# A nanobody on the surface of the toxin RelE

The surface we are looking at is one face of a helix, an adjoining loop and a short strand near the N-terminus. It belongs to our target, the addiction module toxin RelE from the Patescibacteria group, and the binder covering it is a nanobody.

Target sequence: MYHKHYTKRFQKSFKKVIRSGKIKREEVEFVINILASGDKLAPNYQDHPLHGRFDGFRECHVKGDLLLMYYIKNQELVLVLFDIGTHSELF

Starting nanobody: QVQLVESGGRLVQTGGSLRLSCAASGDTPSIDLVGWFRQAPGKEREFVAAIYMDSGSIYYADSVAGRFTISRDNAKNTVALQMNSLKPEDTAIYYCAAQLKVNLNYGFQYWGQGTQVTVSS

Predicted complex (target, then binder):
């Protein structure tokens, strides 16, 4: 079980994404709830580690081209929600 | 505070059907999301299906989509999982889990004790 930490960066991006109408808050929170439980996401979310500059981060596909970028502090049991957006918005 | 009790797990043959039920008691109006998870021996627990109790939005794992159907009965405070076209790979302990509206800092916090489903070849 992980405590959710919504970073300031994530919160700003999340508001933009919800206002755009691309996705409902509930759809994003569902994915976050699975991750926060420590459970494996289904393969269709394409959850995988990032490398290089973002070594230690993970990303998954929440819906269509919308990506969730996150990492886990295993010793503190914290799920850090870092950013959300399209590939070009995040990278 | 919420208590969850699963029922309906048993031994069935490949291709068979089974219906699981999750009965909720306690502060049931506070429940936001109910999910089914499963854990096979030697494997990590995995998501199966979930339903948001107010909106009725439903989510399935790809491995069960088209074969399993989640439904709710708000009057009876129950959530059911209809499992059709069962495969040996569906063999697992099935857990009902809930997230409350007032405790969104975590994922699913309340868990049932589990019910065993065994699908024979």
């Amino acid at each position: 079980m992980y405590h959710k930490h919504y970073t300031k960066r994530f919160q700003k991006s999340f508001k933009k994404v919800i206002r755009s109408g691309k996705i409902k808050r509930e759809e994003v929170e569902f994915v976050i709830n699975i991750l926060a439980s420590g459970d494996k996401l289904a393969p269709n979310y394409q959850d995988h580690p990032l490398h290089g500059r973002f070594d230690g981060f993970r990303e998954c596909h929440v819906k269509g081209d919308l990506l969730l970028m996150y990492y886990i502090k295993n010793q503190e049991l914290v799920l850090v929600l870092f950013d959300i957006g399209t590939h070009s918005e995040l990278f | 505070q919420v208590q969850l009790v699963e029922s309906g797990g048993r031994l069935v043959q490949t291709g068979g059907s089974l219906r699981l039920s999750c009965a909720a008691s306690g502060d049931t109006p506070s429940i936001d999301l109910v999910g089914w998870f499963r854990q096979a021996p030697g494997k990590e627990r995995e998501f199966v299906a979930a339903i948001y109790m107010d909106s009725g939005s439903i989510y399935y794992a790809d491995s069960v989509a088209g074969r399993f159907t989640i439904s709710r009965d708000n009057a009876k405070n129950t959530v059911a999982l209809q499992m059709n076209s069962l495969k040996p790979e569906d063999t697992a302990i099935y857990y009902c889990a809930a997230q409350l509206k007032v405790n969104l800092n975590y994922g699913f916090q309340y868990w049932g004790q589990g019910t065993q489903v065994t699908v024979s070849s």

Every structure and outcome here is an in silico prediction, with nothing measured. Residues are numbered sequentially along each chain, without any antibody numbering scheme.

The target helix presents E26, F30, N33, I34 and S37, mainly to the binder's CDR2 and framework. The target loop offers D39 to binder R45, while the strand, at H3 and K4, meets the binder's CDR3. Each round alters the current lead, and its swaps carry forward only if the variant is predicted to do better.

## The helix face and its borders

Round one makes L33M, Y59R and G107P, which together greatly weaken the predicted association. The model finds no reliable placement for this variant. In the lead, binder L33 rests on target N33, Y59 lies against target F30, and G107 skims the helix. Losing an aromatic partner or stiffening CDR3 with proline could each be costly.

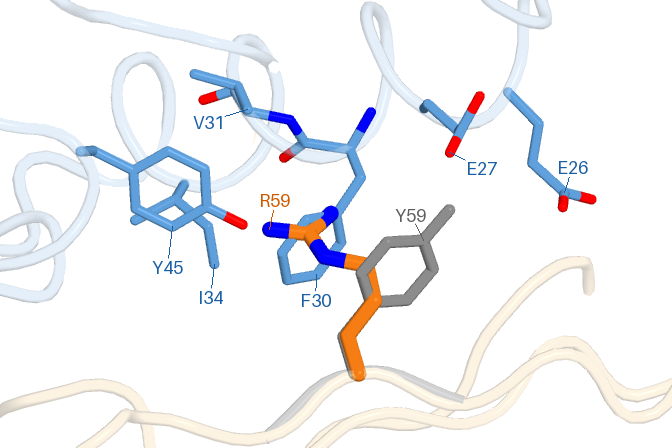
Y59R overlaid on the earlier pose near target E26, F30 and I34, with the old side chain gray, the new one orange and target residues blue. Throughout, dashed lines are the polar contacts of just the one model drawn; the text goes by what most predictions agree on, which may be fewer bonds.

Give the binder Y52W, S57R and L104I in round two, and it will likely bind far worse. No dependable pose emerges. Binder Y52 normally nestles against target E26 and F30 and hydrogen-bonds to the F30 backbone, while S57 hydrogen-bonds to E26. Tryptophan lacks the hydroxyl, and arginine, despite its complementary charge, may be too long.

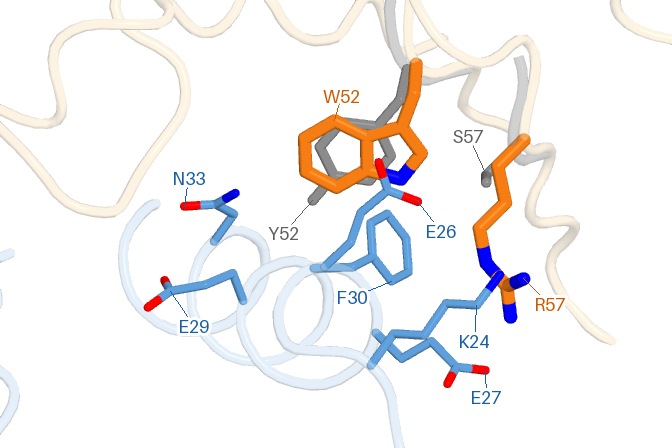
Y52W and S57R superimposed on the earlier pose, beside target E26, F30 and N33.

In round three, Y59L, L104I and F108L produce looser predicted binding than the current lead. Binder L59 still touches target F30, and positions 104 and 108 keep their backbone hydrogen bonds to target K4 and S37. In the framework, E44 reaches target K40 as F37 leaves target D39. Perhaps the leucines fill space less well than the rings they replace.

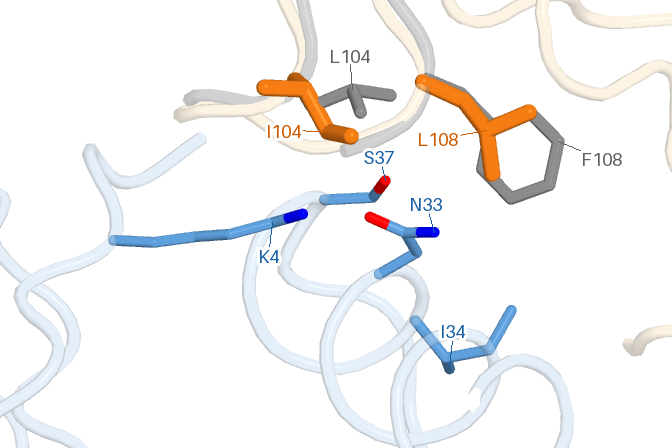
F108L and L104I, with target K4, N33, I34 and S37.

Round four brings L33F, Y52K and G107H, and predicted affinity declines steeply. The nanobody settles in a different pose: its F33 now meets target F30 and I34, H107 meets target E27, and K52 holds nothing consistently. These new contacts apparently cannot replace the original fit.

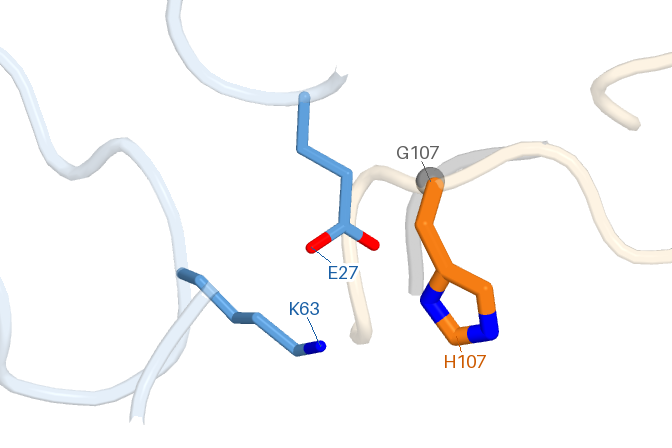
G107H with target E27 and K63, the old binder laid onto the new pose.

## CDR3 and the target's loop

The V102T variant of round five is predicted to bind more tightly, and it becomes the current lead. Neither valine nor threonine at this CDR3 position makes lasting contact with the target. Elsewhere, binder E44 gains packing and a salt bridge with target K40. The effect looks indirect, perhaps a shift in how the nanobody sits.

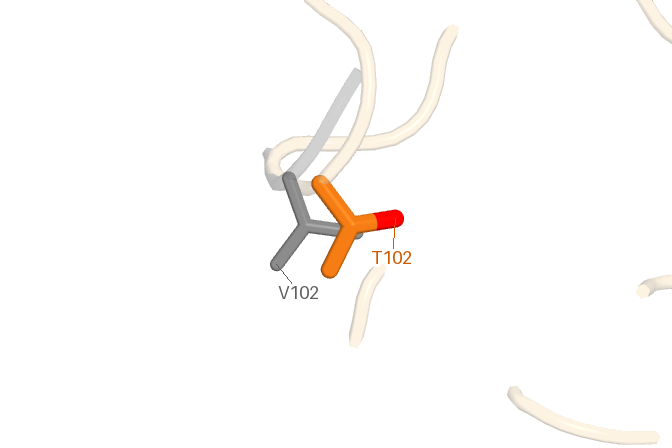
V102T, with no target residue near enough to draw.

## Between the helix and the strand

With Y52I, Q99L and F108A in round six, the modelled binder grips far less tightly, and its placement becomes uncertain. In the current lead, binder Y52 and Q99 both hydrogen-bond to target N33, and F108 leans on target S37. The swaps leave the asparagine without those polar partners and remove the ring beside the serine.

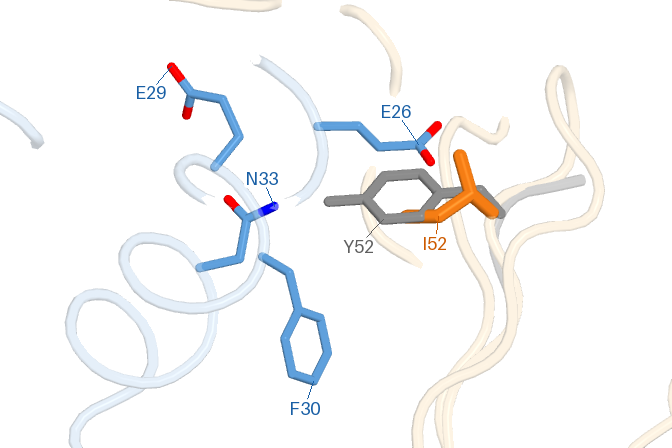
Y52I set on the earlier pose, among target E26, E29, F30 and N33.

Round seven's Y52M, L104M and N105S sharply weaken the computed association, leaving no credible pose. Methionine is greasy but cannot reproduce binder Y52's hydrogen bonds. Binder N105 lies against target H3 and pairs backbone to backbone with K4, and the shorter serine may cover that histidine less well.

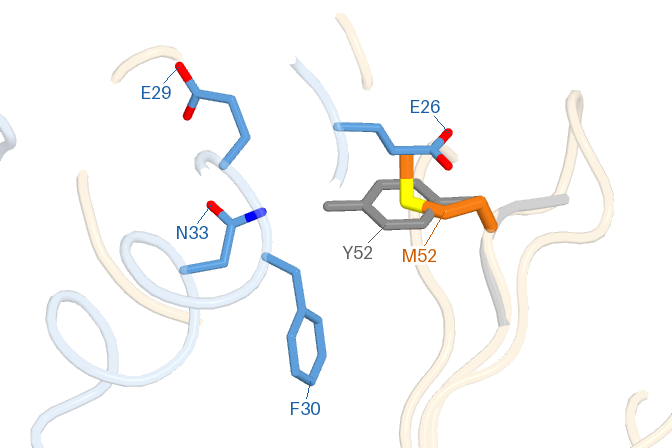
Y52M overlaid on the earlier pose, facing target E26, F30 and N33.

If the binder takes Y52S, N105Y and Y106D, as in round eight, it will likely bind much worse. Again the model cannot place it with confidence. Serine is probably too short to stand in for binder Y52, and aspartate puts a charge where the Y106 ring covered target M1, Y2 and H3.

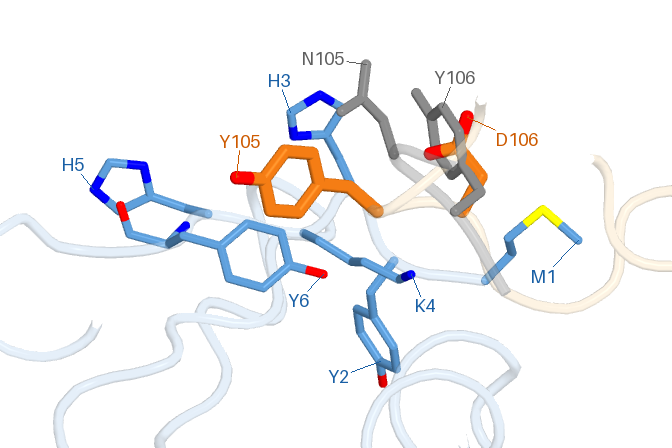
N105Y and Y106D superimposed on the earlier pose, along target M1 through Y6.

## The margins of the interface

N103D alone, in round nine, produces roughly equivalent predicted binding, so the current lead stays. Neither the amide nor the acid at this CDR3 position holds on to the target, which may be why the charge is tolerated. Binder A50 loses touch with target F30 at no evident cost.

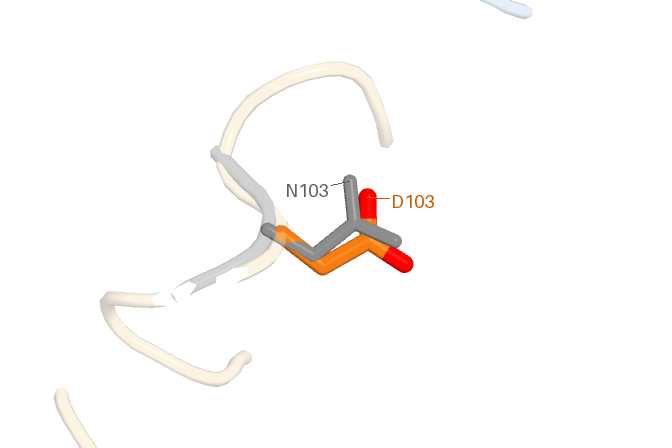
N103D, with no target residue within drawing range.

Round ten combines I58L, N103D and Q109L, and predicted affinity improves; all three carry forward. Binder positions 58 and 103 stay clear of the target. L109 sits against target M1 as glutamine did, and binder F108 gains contact with target N33. Leucine plausibly suits a methionine neighbor, but no variant tests that swap alone.

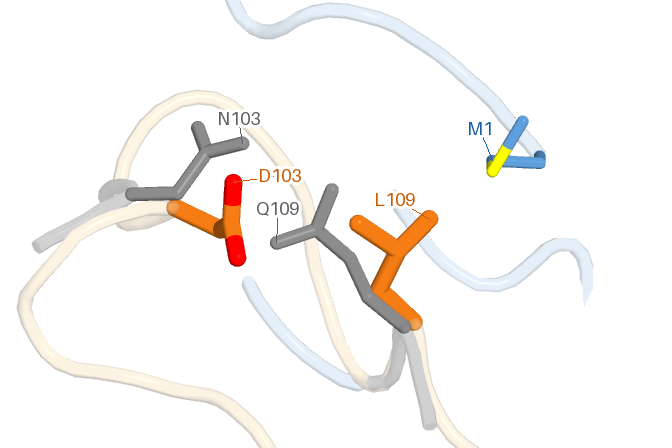
Q109L and N103D, with target M1.

In round eleven, the L33I, D103L and L104R variant is predicted to bind far less tightly. Binder R104 keeps the backbone bond to target K4, and L103 remains out of contact. But I33 only grazes target N33, and the unchanged binder Y52 loses its hydrogen bonds to target F30 and N33. Those lost bonds may account for the drop.

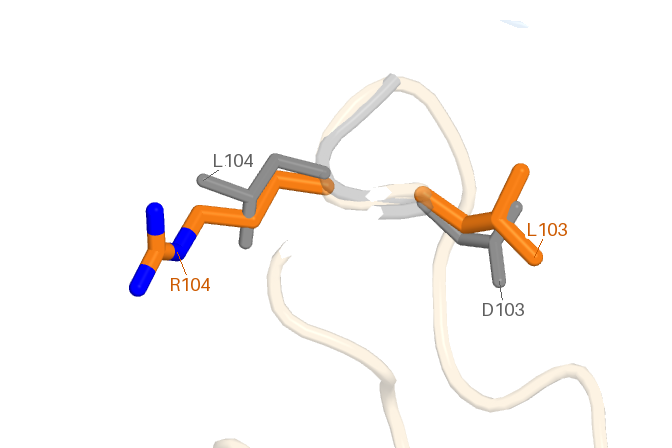
L104R and D103L, with no target residue close enough to show.

The P29D, D32H and K101L form in round twelve is expected to grip more tightly, and it takes over as the current lead. None of these CDR1 and CDR3 positions engages the target steadily, before or after, and binder A50 slips off target F30. The contacts do not explain the gain.

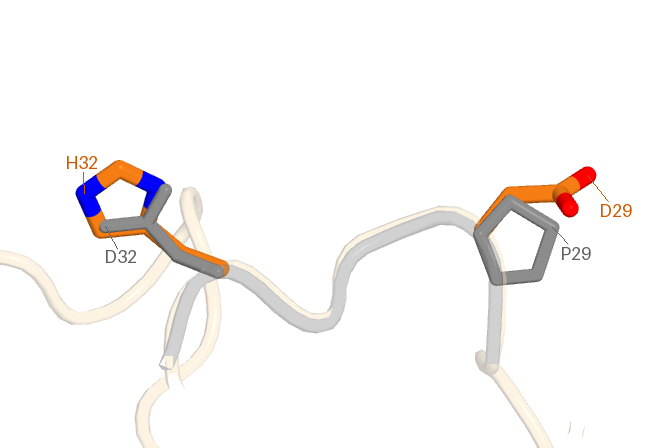
P29D and D32H, with no target residue near enough to appear.

## CDR2 and CDR3 against the helix and strand

Round thirteen's S57G, Y59W and N105Y greatly weaken the predicted association, and no trustworthy pose remains. In the current lead, binder S57 and Y59 both hydrogen-bond to target E26, and these swaps remove both hydroxyls. Tyrosine at binder position 105 also brings considerable bulk beside target H3.

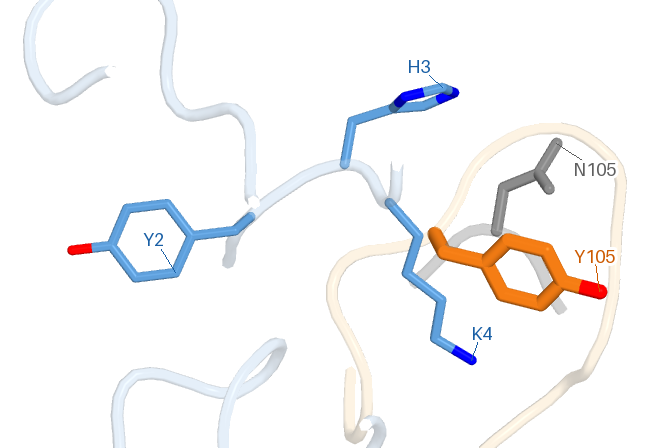
N105Y placed on the earlier pose, next to target Y2, H3 and K4.

Give the binder Y52L, G107I and L109M in round fourteen, and it will likely bind far worse. Its position is unresolved. Binder L109 only brushes target M1, so suspicion falls more on the other two: leucine cannot make Y52's hydrogen bonds, and isoleucine adds a branched side chain where glycine passes close to the target.

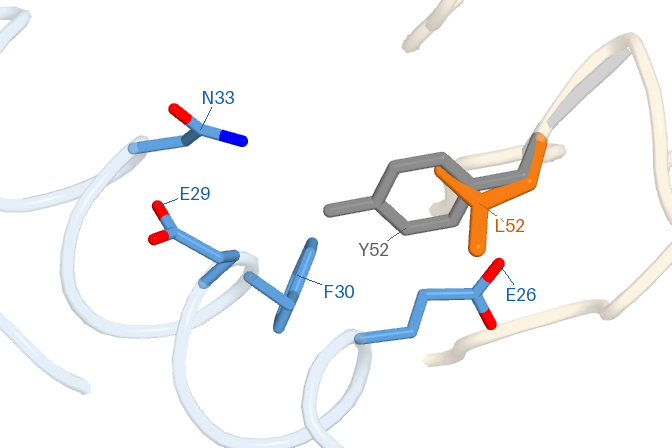
Y52L overlaid on the earlier pose, with target E26, E29, F30 and N33.

G107F by itself, in round fifteen, produces much looser predicted binding, with no convincing pose. Here we can assign the loss to one swap. Binder G107 lightly touches target K4, N33, A36 and S37, where strand and helix come together. Probably a side chain has no room there, or the loop needs glycine's flexibility. Either would fit the losses seen with proline, histidine and isoleucine.

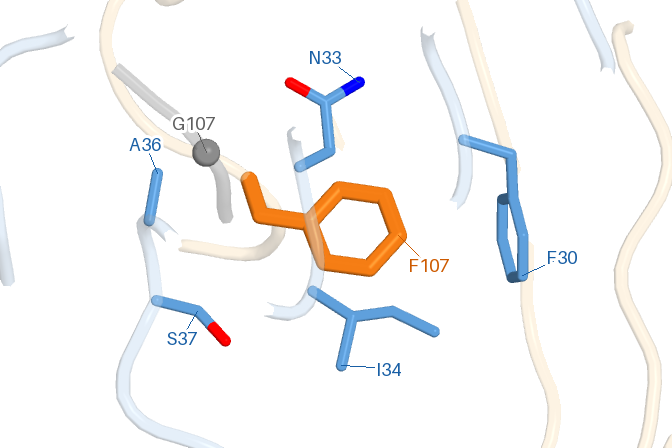
G107F beside target F30, N33, I34, A36 and S37.

Round sixteen tries Y52S, S55D and L109I, and computed affinity falls a long way. The model offers no secure placement. The binder loses the Y52 ring, and S55, a hydrogen-bond partner of target E26, becomes an acid that would be expected to repel it.

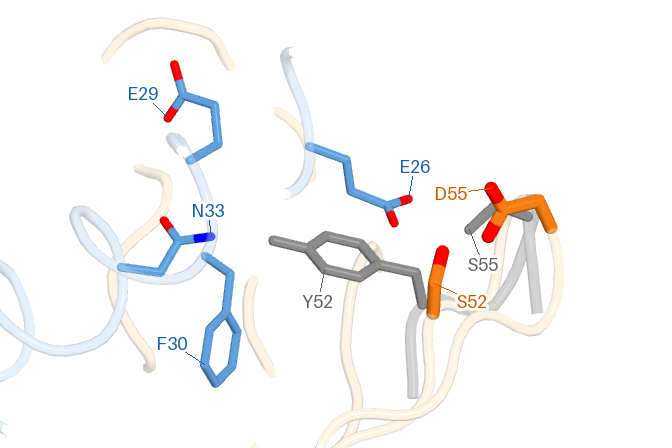
Y52S and S55D superimposed on the earlier pose, near target E26, F30 and N33.

The L104Q, N105S and Y106T variant of round seventeen is predicted to bind less tightly than the current lead. Both backbone links to target K4 survive, and binder A50 regains target F30. However, S105 no longer packs against target H3, and T106 touches target M1 instead of Y2 and H3. Backbone pairing seems to tolerate these side chains, while the packing suffers.

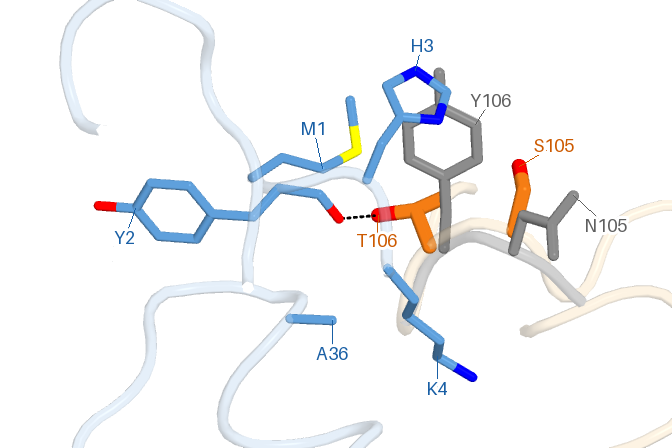
Y106T and N105S, with target M1, Y2, H3 and K4.

With L33N, Y52L and Y59I in round eighteen, the modelled grip is far weaker. The binder's new asparagine hardly reaches target N33. Binder L52 keeps only its packing on target E26, and I59 touches target F30 but has no hydrogen bond to E26. The leucine and isoleucine seem to preserve only part of what the tyrosines do.

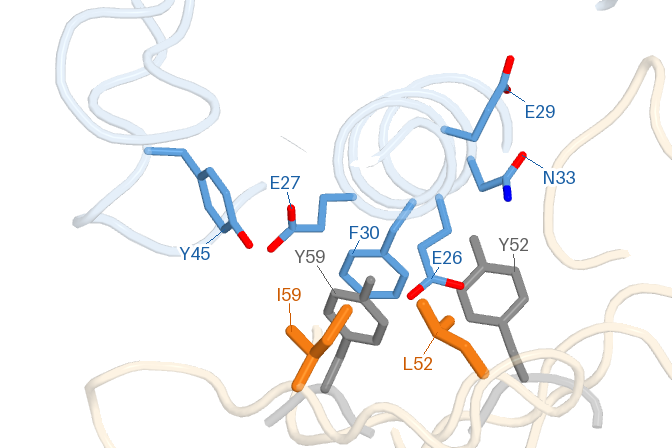
Y52L and Y59I, facing target E26, F30 and N33.

## What this surface asks of a binder

The best design is the one from round twelve, carrying P29D, D32H, I58L, K101L, V102T, N103D and Q109L. It has a confidently modelled interface and is predicted to bind far better than the start.

Final sequence: QVQLVESGGRLVQTGGSLRLSCAASGDTDSIHLVGWFRQAPGKEREFVAAIYMDSGSLYYADSVAGRFTISRDNAKNTVALQMNSLKPEDTAIYYCAAQLLTDLNYGFLYWGQGTQVTVSS

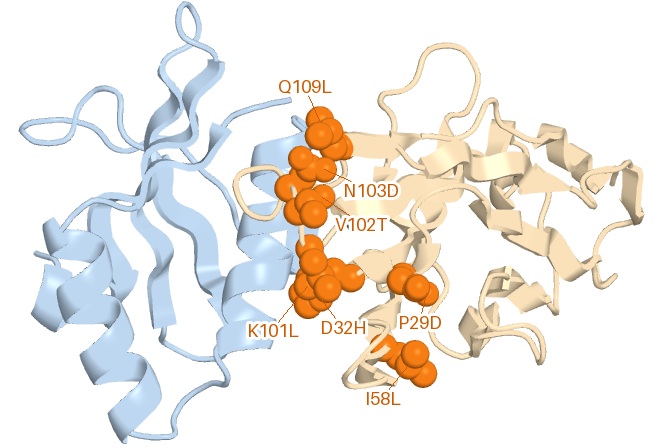
The whole final complex, with the target pale blue, the binder pale orange and the side chains that differ from the start as orange spheres.

On the helix, the predictions favor tyrosines at binder positions 52 and 59, with rings against target F30 and hydroxyls available for hydrogen bonds. Every variant lacking either does worse, though always alongside other swaps. Small hydroxyl side chains at binder 55 and 57 serve target E26, while binder L33 and the amide of Q99 meet target N33. Framework F37 and F47 cover target I34, and E44 and R45 complement target K40 and D39.

Along the strand, the predictions favor backbone bonds from binder 104 and 105 to target K4, with N105 against target H3 and the Y106 ring over Y2 and H3. Binder 107 should stay glycine, followed by F108, whose backbone bonds to target S37.

They argue against bulk at binder 107, an acid facing target E26, and trading away the interface's aromatic rings. The predicted gains come from swaps at the rim or out of direct contact, with this core left intact.